Student: The target is a transcriptional regulator from Corynebacterium, possibly just one domain: MSRNHTREKFRKVRIDPGVIDQACTNLGLGDDKLGAKLRRSQTTIRQWRKGDTVPTASDLVRLQFLTGRPYSTMLICEDGGDDTDQVA

The starting design is an 84-residue minibinder: MKKLPPPETPIDYAFRVLDEIDDVLAADPEADSATRDEALVIFQEVLRESGEDAHIRAAERYAPKSRAGRIAYRAFKRYKARLQ

The predicted pose of the binder on its target:
């Protein structure tokens, strides 16, 4: 592999998995049915929980409506504060 | 174009307009993630007004200011056009 893309890592952002737990609890649904309501696969919901992917801003707004959580509390940063538009 | 019945809940209404924002963004090759984020901020600001007609008028005020404003305004208009 001739290319070494070793840039200093951008600060990583992930959803607080409690947001997904709250949405599931509020709706009485598991991840597959929550995914269906958000037009996302169960795999996508699980990736969000693990921090493998970050929900888009549109997904987060939908989750905000489902949970009542303030938008500012929904994401957490690995290194202390980053913007949320890095993934999508 | 499919015609929709009135929304059953405020959440149903919000999700329908968000769907229109997603569609307008997908159709706009010049919109980037920053434009999407700004359109969503504008959407949330617009929803602070009371009433769907007030939402269209509020979004219209944003339309000349930015691409994101035009996207938000178009989304509210597209949604209104789909109602029965």
């Amino acid at each position: 592999m001739s290319r070494n893309h070793t840039r200093e890592k951008f600060r990583k952002v992930r959803i607080d998995p409690g947001v997904i737990d709250q949405a599931c609890t509020n709706l009485g649904l598991g991840d597959d049915k929550l995914g269906a309501k958000l037009r996302r696969s169960q795999t996508t919901i699980r990736q969000w929980r693990k921090g493998d992917t970050v929900p888009t801003a549109s997904d987060l707004v939908r989750l905000q409506f489902l949970t009542g959580r303030p938008y500012s509390t929904m994401l957490i940063c690995e290194d202390g504060g980053d913007d949320t538009d890095q993934v999508a | 174009m499919k015609k929709l019945p009135p929304p059953e809940t405020p959440i149903d209404y919000a999700f329908r307009v968000l769907d229109e924002i997603d569609d307008v963004l997908a159709a706009d090759p010049e919109a980037d993630s920053a434009t999407r984020d700004e359109a969503l901020v504008i959407f949330q600001e617009v929803l602070r007004e009371s009433g769907e007609d007030a939402h269209i008028r509020a979004a219209e005020r944003y339309a000349p200011k930015s691409r994101a404003g035009r996207i938000a305004y178009r989304a509210f208009k597209r949604y209104k056009a789909r109602l029965q």

How does it sit?

Tutor: Two binder helices meet the target. Binder I11, A14, F15, F43 and L47 gather around target F65, while D19 and D22 form salt bridges with target R62. All structures and mutation effects here are inferred by computation, not measured. The best design so far serves as the template.

Student: Binder I11 packs on target F65, F15 on R62, F65 and L66, and Q44 hydrogen-bonds to Q64. After I to F at position 11, F to I at 15 and Q to W at 44, is binding more or less avid?

Tutor: Less avid, the prediction suggests, and no reliable pose emerges. Two larger rings may crowd the interface, and tryptophan may not replace glutamine's hydrogen bond.

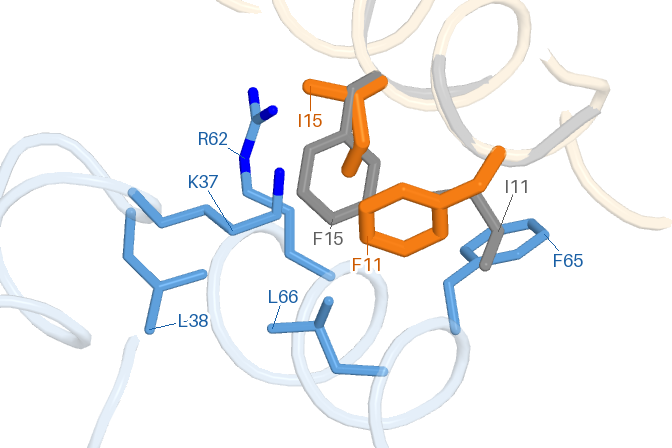
I to F at position 11 and F to I at 15 near target F65 and L66, overlaid on the template's pose, with old side chains gray, new ones orange and target residues blue. Only one of the repeated predictions is pictured each time, with dashes for its possible hydrogen bonds; the text follows the consensus of the predictions, so the two can differ.

Student: Binder D19 pairs with target R62, and L40 rests against A57 and S58. How would you classify D to I at position 19 with L to F at 40?

Tutor: Detrimental to predicted affinity, with the placement uncertain. Isoleucine cannot form a salt bridge, and phenylalanine may fit poorly.

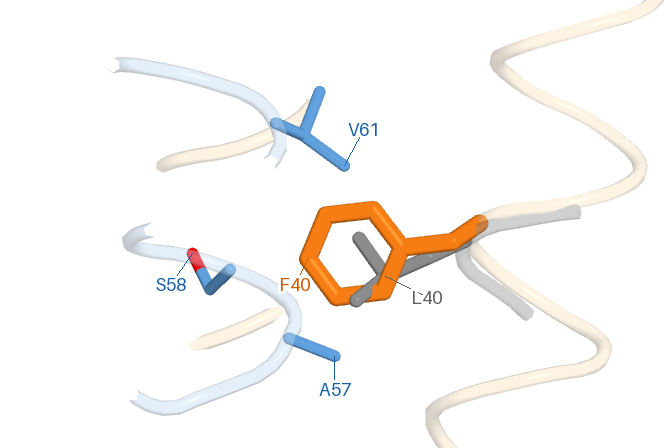
L to F at position 40, overlaid near target A57, S58 and V61.

Student: Binder D37 grazes target A57. Does D to R at position 37, with L to V at neighboring 40, give a stronger or weaker binder?

Tutor: Weaker, as modelled, with no dependable pose. Valine may fall short of the surface that leucine reaches.

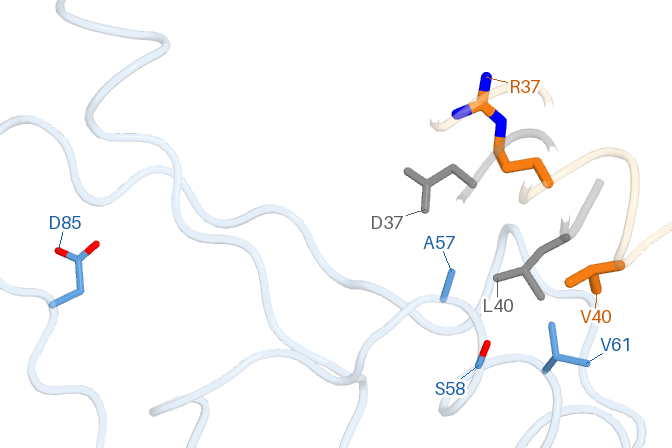
D to R at position 37 and L to V at 40 near target A57 and S58.

Student: Binder L18 packs on target V61 and R62, D19 pairs with R62, and S33 has no steady contact. Is binding tighter after L to S at position 18, D to P at 19 and S to T at 33?

Tutor: Looser, by prediction, and the pose is unresolved. Serine gives up nonpolar bulk, while proline removes a charge and may distort the helix.

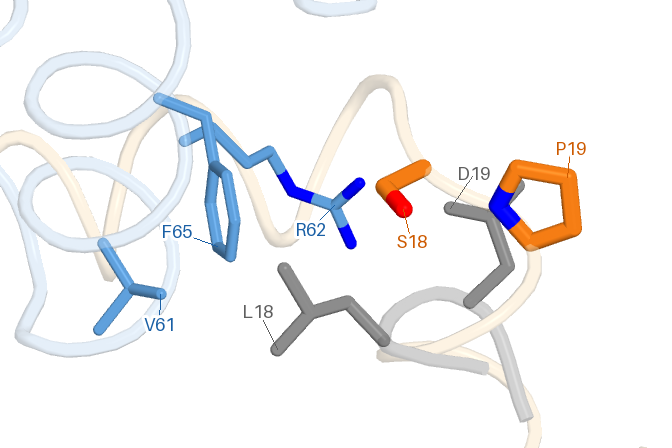
L to S at position 18 and D to P at 19, overlaid near target V61 and R62.

Student: Binder A14 and F43 touch target F65, and R36 brushes A57. Do A to M at position 14, R to E at 36 and F to W at 43 enhance affinity?

Tutor: They lower the predicted affinity, and no clear pose remains. Enlarging both residues together may overcrowd target F65.

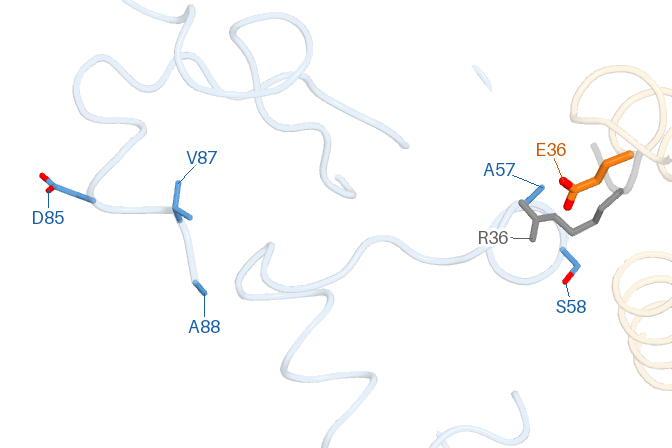
R to E at position 36 near target A57 and S58.

Student: Binder R36 and D37 both only skim target A57. Is R to E at position 36 with D to L at 37 stronger or weaker?

Tutor: Much stronger in the prediction, so this becomes the template. Binder E36 grazes target S58, L37 grazes A57, and Q44 switches its hydrogen bond from Q64 to Y71. Such light contacts hardly explain the gain. Perhaps glutamate suits the positive charge around target R62, and leucine is easier to bury than aspartate.

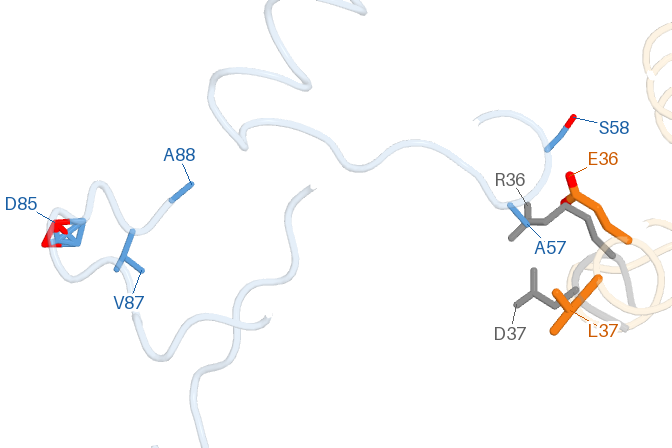
R to E at position 36 and D to L at 37 near target A57 and S58.

Student: Binder L18 now packs on target V61, R62 and F65, with a backbone hydrogen bond involving R62. V24 has no steady contact. How avid is binding after L to F at position 18 and V to L at 24?

Tutor: Far less avid, it is predicted, with no trustworthy pose. The ring may not fit among these neighbors, or L24 may disturb the fold.

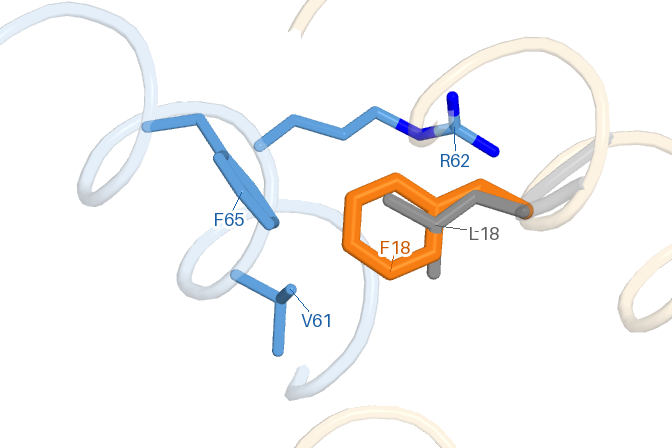
L to F at position 18, overlaid near target V61, R62 and F65.

Student: Binder A14 touches target F65. F15 packs on K37, L38, R62, F65 and L66 and, like L18, has a backbone hydrogen bond with R62. What is the effect of A to Y at position 14, F to L at 15 and L to F at 18?

Tutor: Enhancing, in the model, and all three carry forward. The pose shifts: binder Y14 packs on target F65, L15 on K37 and L66, and F18 on R62 and F65. Binder I11 reaches target N26 and L27, and D22 reaches R39, while D19 loses its salt bridge. Shrinking residue 15 may make room for F18, which would explain its different showing here.

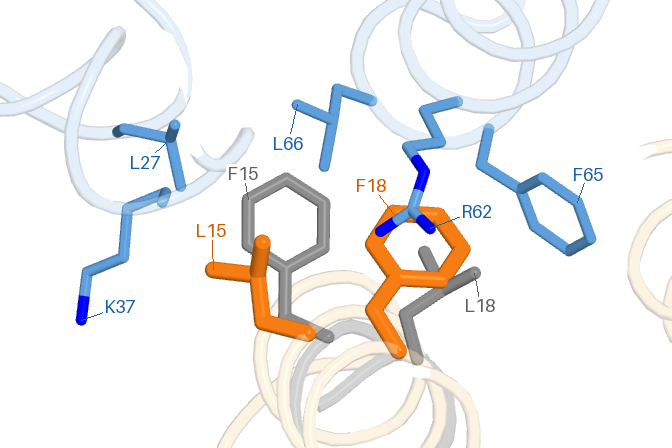
F to L at position 15 and L to F at 18 near target R62, F65 and L66, with the old binder overlaid on the new pose.

Student: Binder F18 covers target R62 and F65. L37 packs on A57 and has a backbone hydrogen bond with S58, and Q44 hydrogen-bonds to Q64 and Y71. Stronger or weaker with F to L at position 18, L to D at 37 and Q to R at 44?

Tutor: Much weaker, as computed. The pose moves, and binder L18 regains target V61, but D37 only brushes A57, R44 merely packs on Y71, and I11 leaves N26, L27 and L66. The lost packing and hydrogen bonds probably outweigh the new contacts.

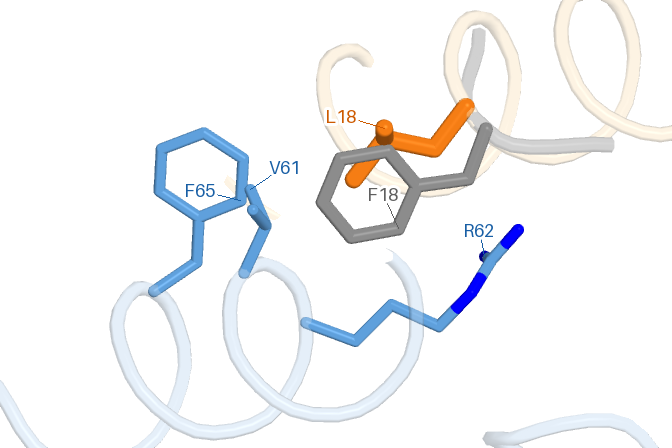
F to L at position 18 near target V61, R62 and F65, with the old binder overlaid on the new pose.

Student: In the template, binder E36 forms a salt bridge with target R62, L37 lies on A57, and L40 on S58, V61 and R62. Does binding tighten after E to K at position 36, L to Y at 37 and L to M at 40?

Tutor: It is predicted to loosen sharply, leaving the placement unclear. Lysine would probably repel target R62.

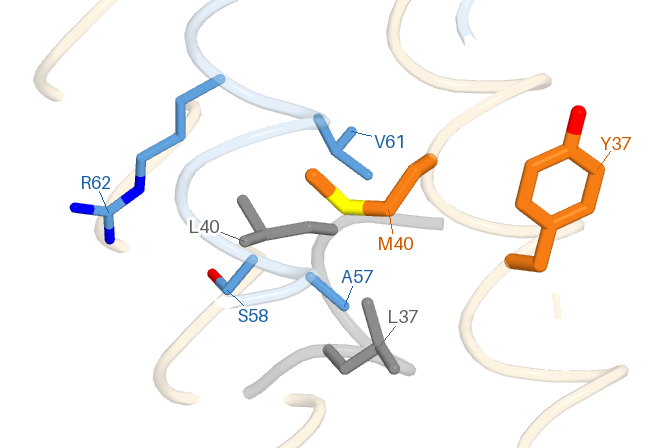
L to Y at position 37 and L to M at 40 near target A57, S58 and V61.

Student: Binder F18 and L40 both pack on target R62. How do you classify F to S at position 18 with L to T at 40?

Tutor: Strongly detrimental in the model, with no settled pose. Small polar side chains likely leave the nonpolar surface uncovered.

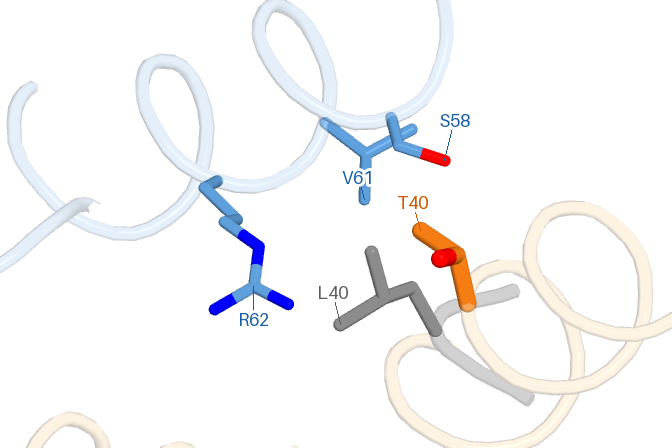
L to T at position 40, overlaid near target S58, V61 and R62.

Student: Binder E36 and L37 both contact target S58. Does E to P at position 36 with L to D at 37 beat the template?

Tutor: Its predicted binding is far weaker and its pose doubtful. Proline forfeits the salt bridge, and aspartate presumably suits target A57 poorly.

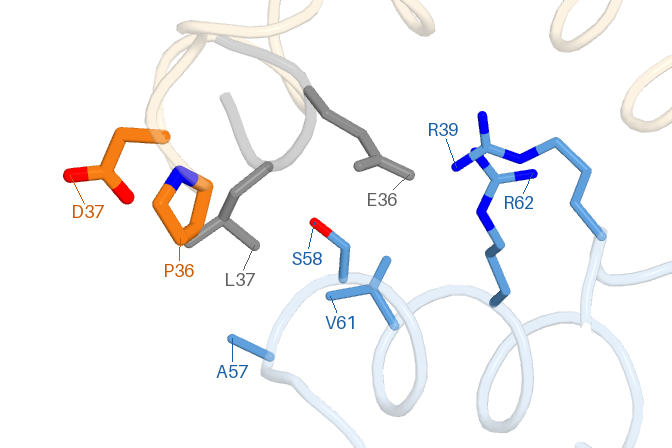
E to P at position 36 and L to D at 37, overlaid near target A57, S58 and R62.

Student: Binder E36 pairs with target R62, and Q44 with Q64 and Y71. More or less avid after E to N at position 36 and Q to G at 44?

Tutor: Much less, the model suggests, without a firm pose. Asparagine lacks the charge and glycine the side chain, so both polar anchors are probably lost.

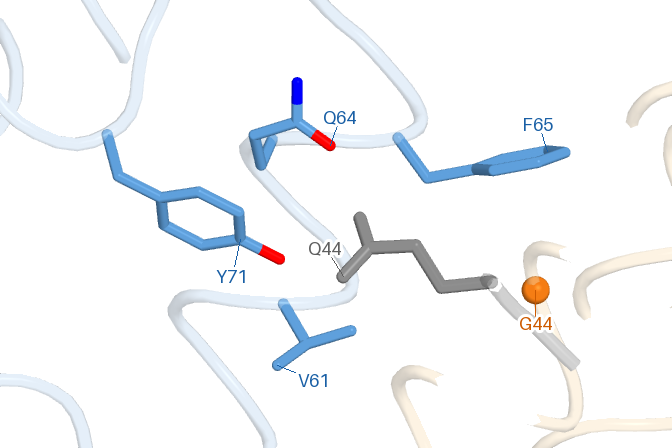
Q to G at position 44 near target Q64, F65 and Y71.

Student: Binder F18 and E36 both meet target R62. Is F to L at position 18 with E to Y at 36 enhancing, neutral or detrimental?

Tutor: Heavily detrimental, by prediction, and no convincing pose appears. Losing both the ring and the acid may leave that arginine poorly held.

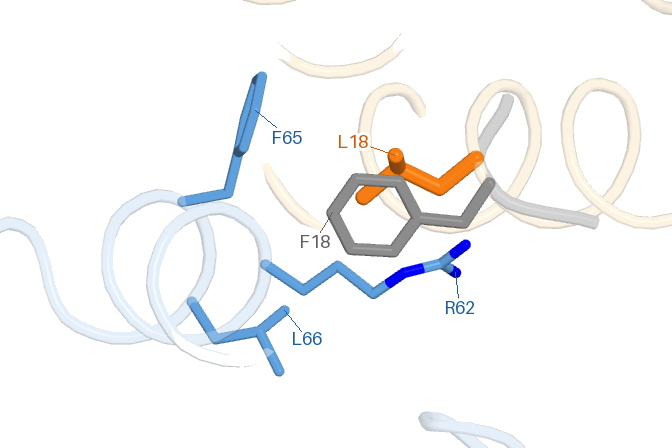
F to L at position 18, overlaid near target R62, F65 and L66.

Student: Binder L15 packs on target K37 and L66, and binder L37 on target A57. Stronger or weaker with L to K at position 15 and L to M at 37?

Tutor: Far weaker, as modelled, with uncertain placement. The new lysine may be repelled by target K37.

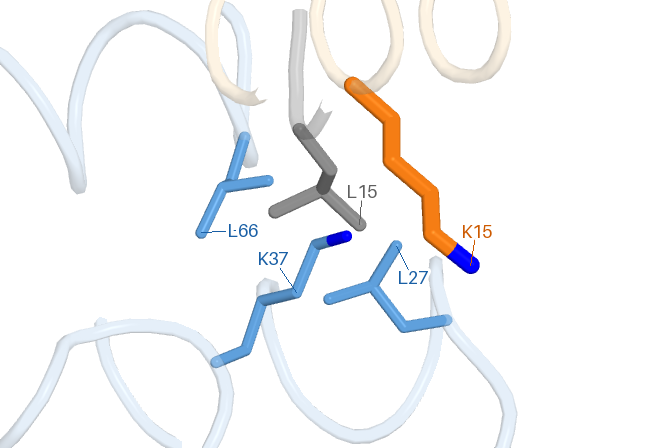
L to K at position 15 near target L27, K37 and L66.

Student: Binder D22 forms salt bridges with target R39 and R62, and E36 with R62. How avid is binding after D to Y at position 22 and E to S at 36?

Tutor: Predicted avidity drops steeply, and the pose is undetermined. Both arginines likely lose their charged partners.

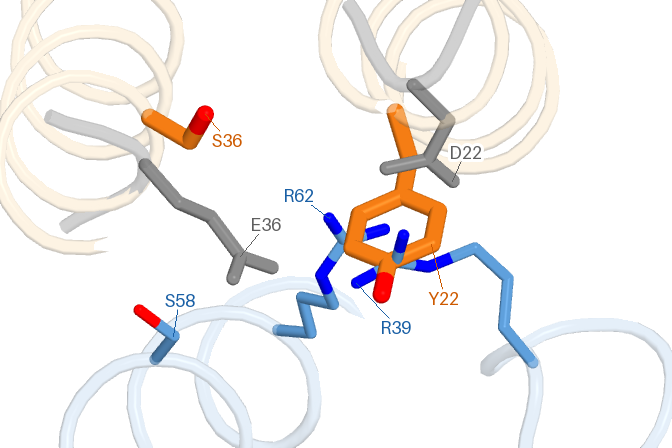
D to Y at position 22 and E to S at 36, overlaid near target R39 and R62.

Student: Binder E36 pairs with target R62, L37 touches A57, and L47 touches F65. How would you classify E to Q at position 36, L to S at 37 and L to V at 47?

Tutor: Very detrimental, as computed, with no reliable pose. Glutamine keeps the shape but not the charge, and the smaller residues probably pack less well.

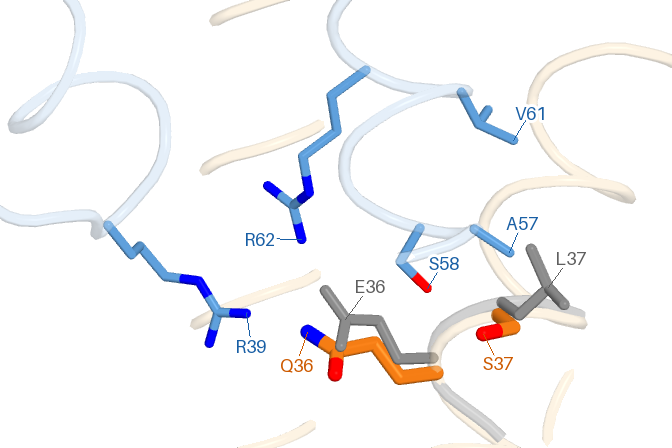
E to Q at position 36 and L to S at 37, overlaid near target A57, S58 and R62.

Student: Binder L37 rests on target A57, and F43 on F65. Is L to F at position 37 with F to N at 43 stronger or weaker?

Tutor: Much weaker in the prediction, with the pose unresolved. Asparagine removes an aromatic partner of target F65, and the new ring may crowd A57.

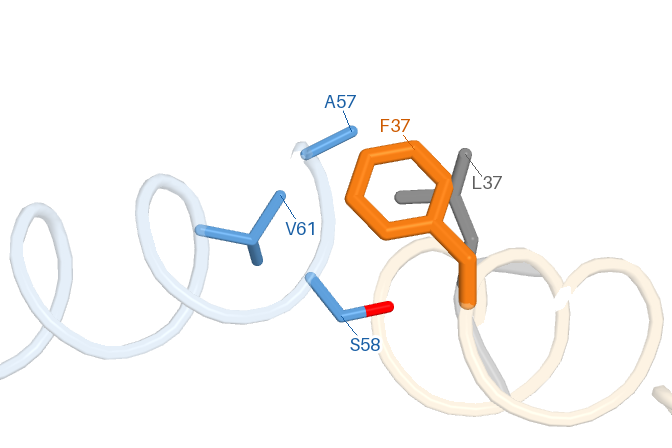
L to F at position 37, overlaid near target A57, S58 and V61.

Student: Which design is best overall?

Tutor: The one carrying Y14, L15, F18, E36 and L37. Its interface is confidently modelled, and its predicted binding far exceeds the start's: MKKLPPPETPIDYYLRVFDEIDDVLAADPEADSATELEALVIFQEVLRESGEDAHIRAAERYAPKSRAGRIAYRAFKRYKARLQ

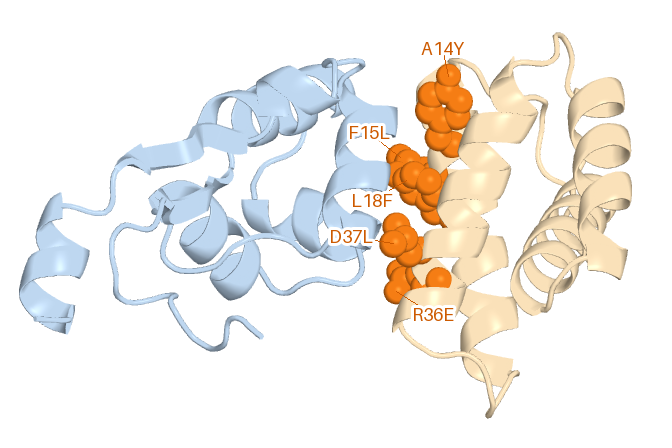
The whole final complex, with the target pale blue, the binder pale orange and the mutated side chains as orange spheres.

Student: What does this target want from a binder?

Tutor: The predictions favor a nonpolar cluster around target F65, built from aromatics at binder positions 14, 18 and 43 and leucine at 47. Beside it, binder I11 and L15 cover target L66, and leucines at 37 and 40 cover the stretch from target A57 to R62. Acids at binder 22 and 36 pair with target R62, with D22 also reaching R39, and glutamine at 44 hydrogen-bonds to target Q64 and Y71.

Since mutations always come in groups, each position's role is an inference. Still, the predictions argue against removing those acids, placing positive charge near target K37 or R62, putting proline in the helices, and making the packing residues small and polar.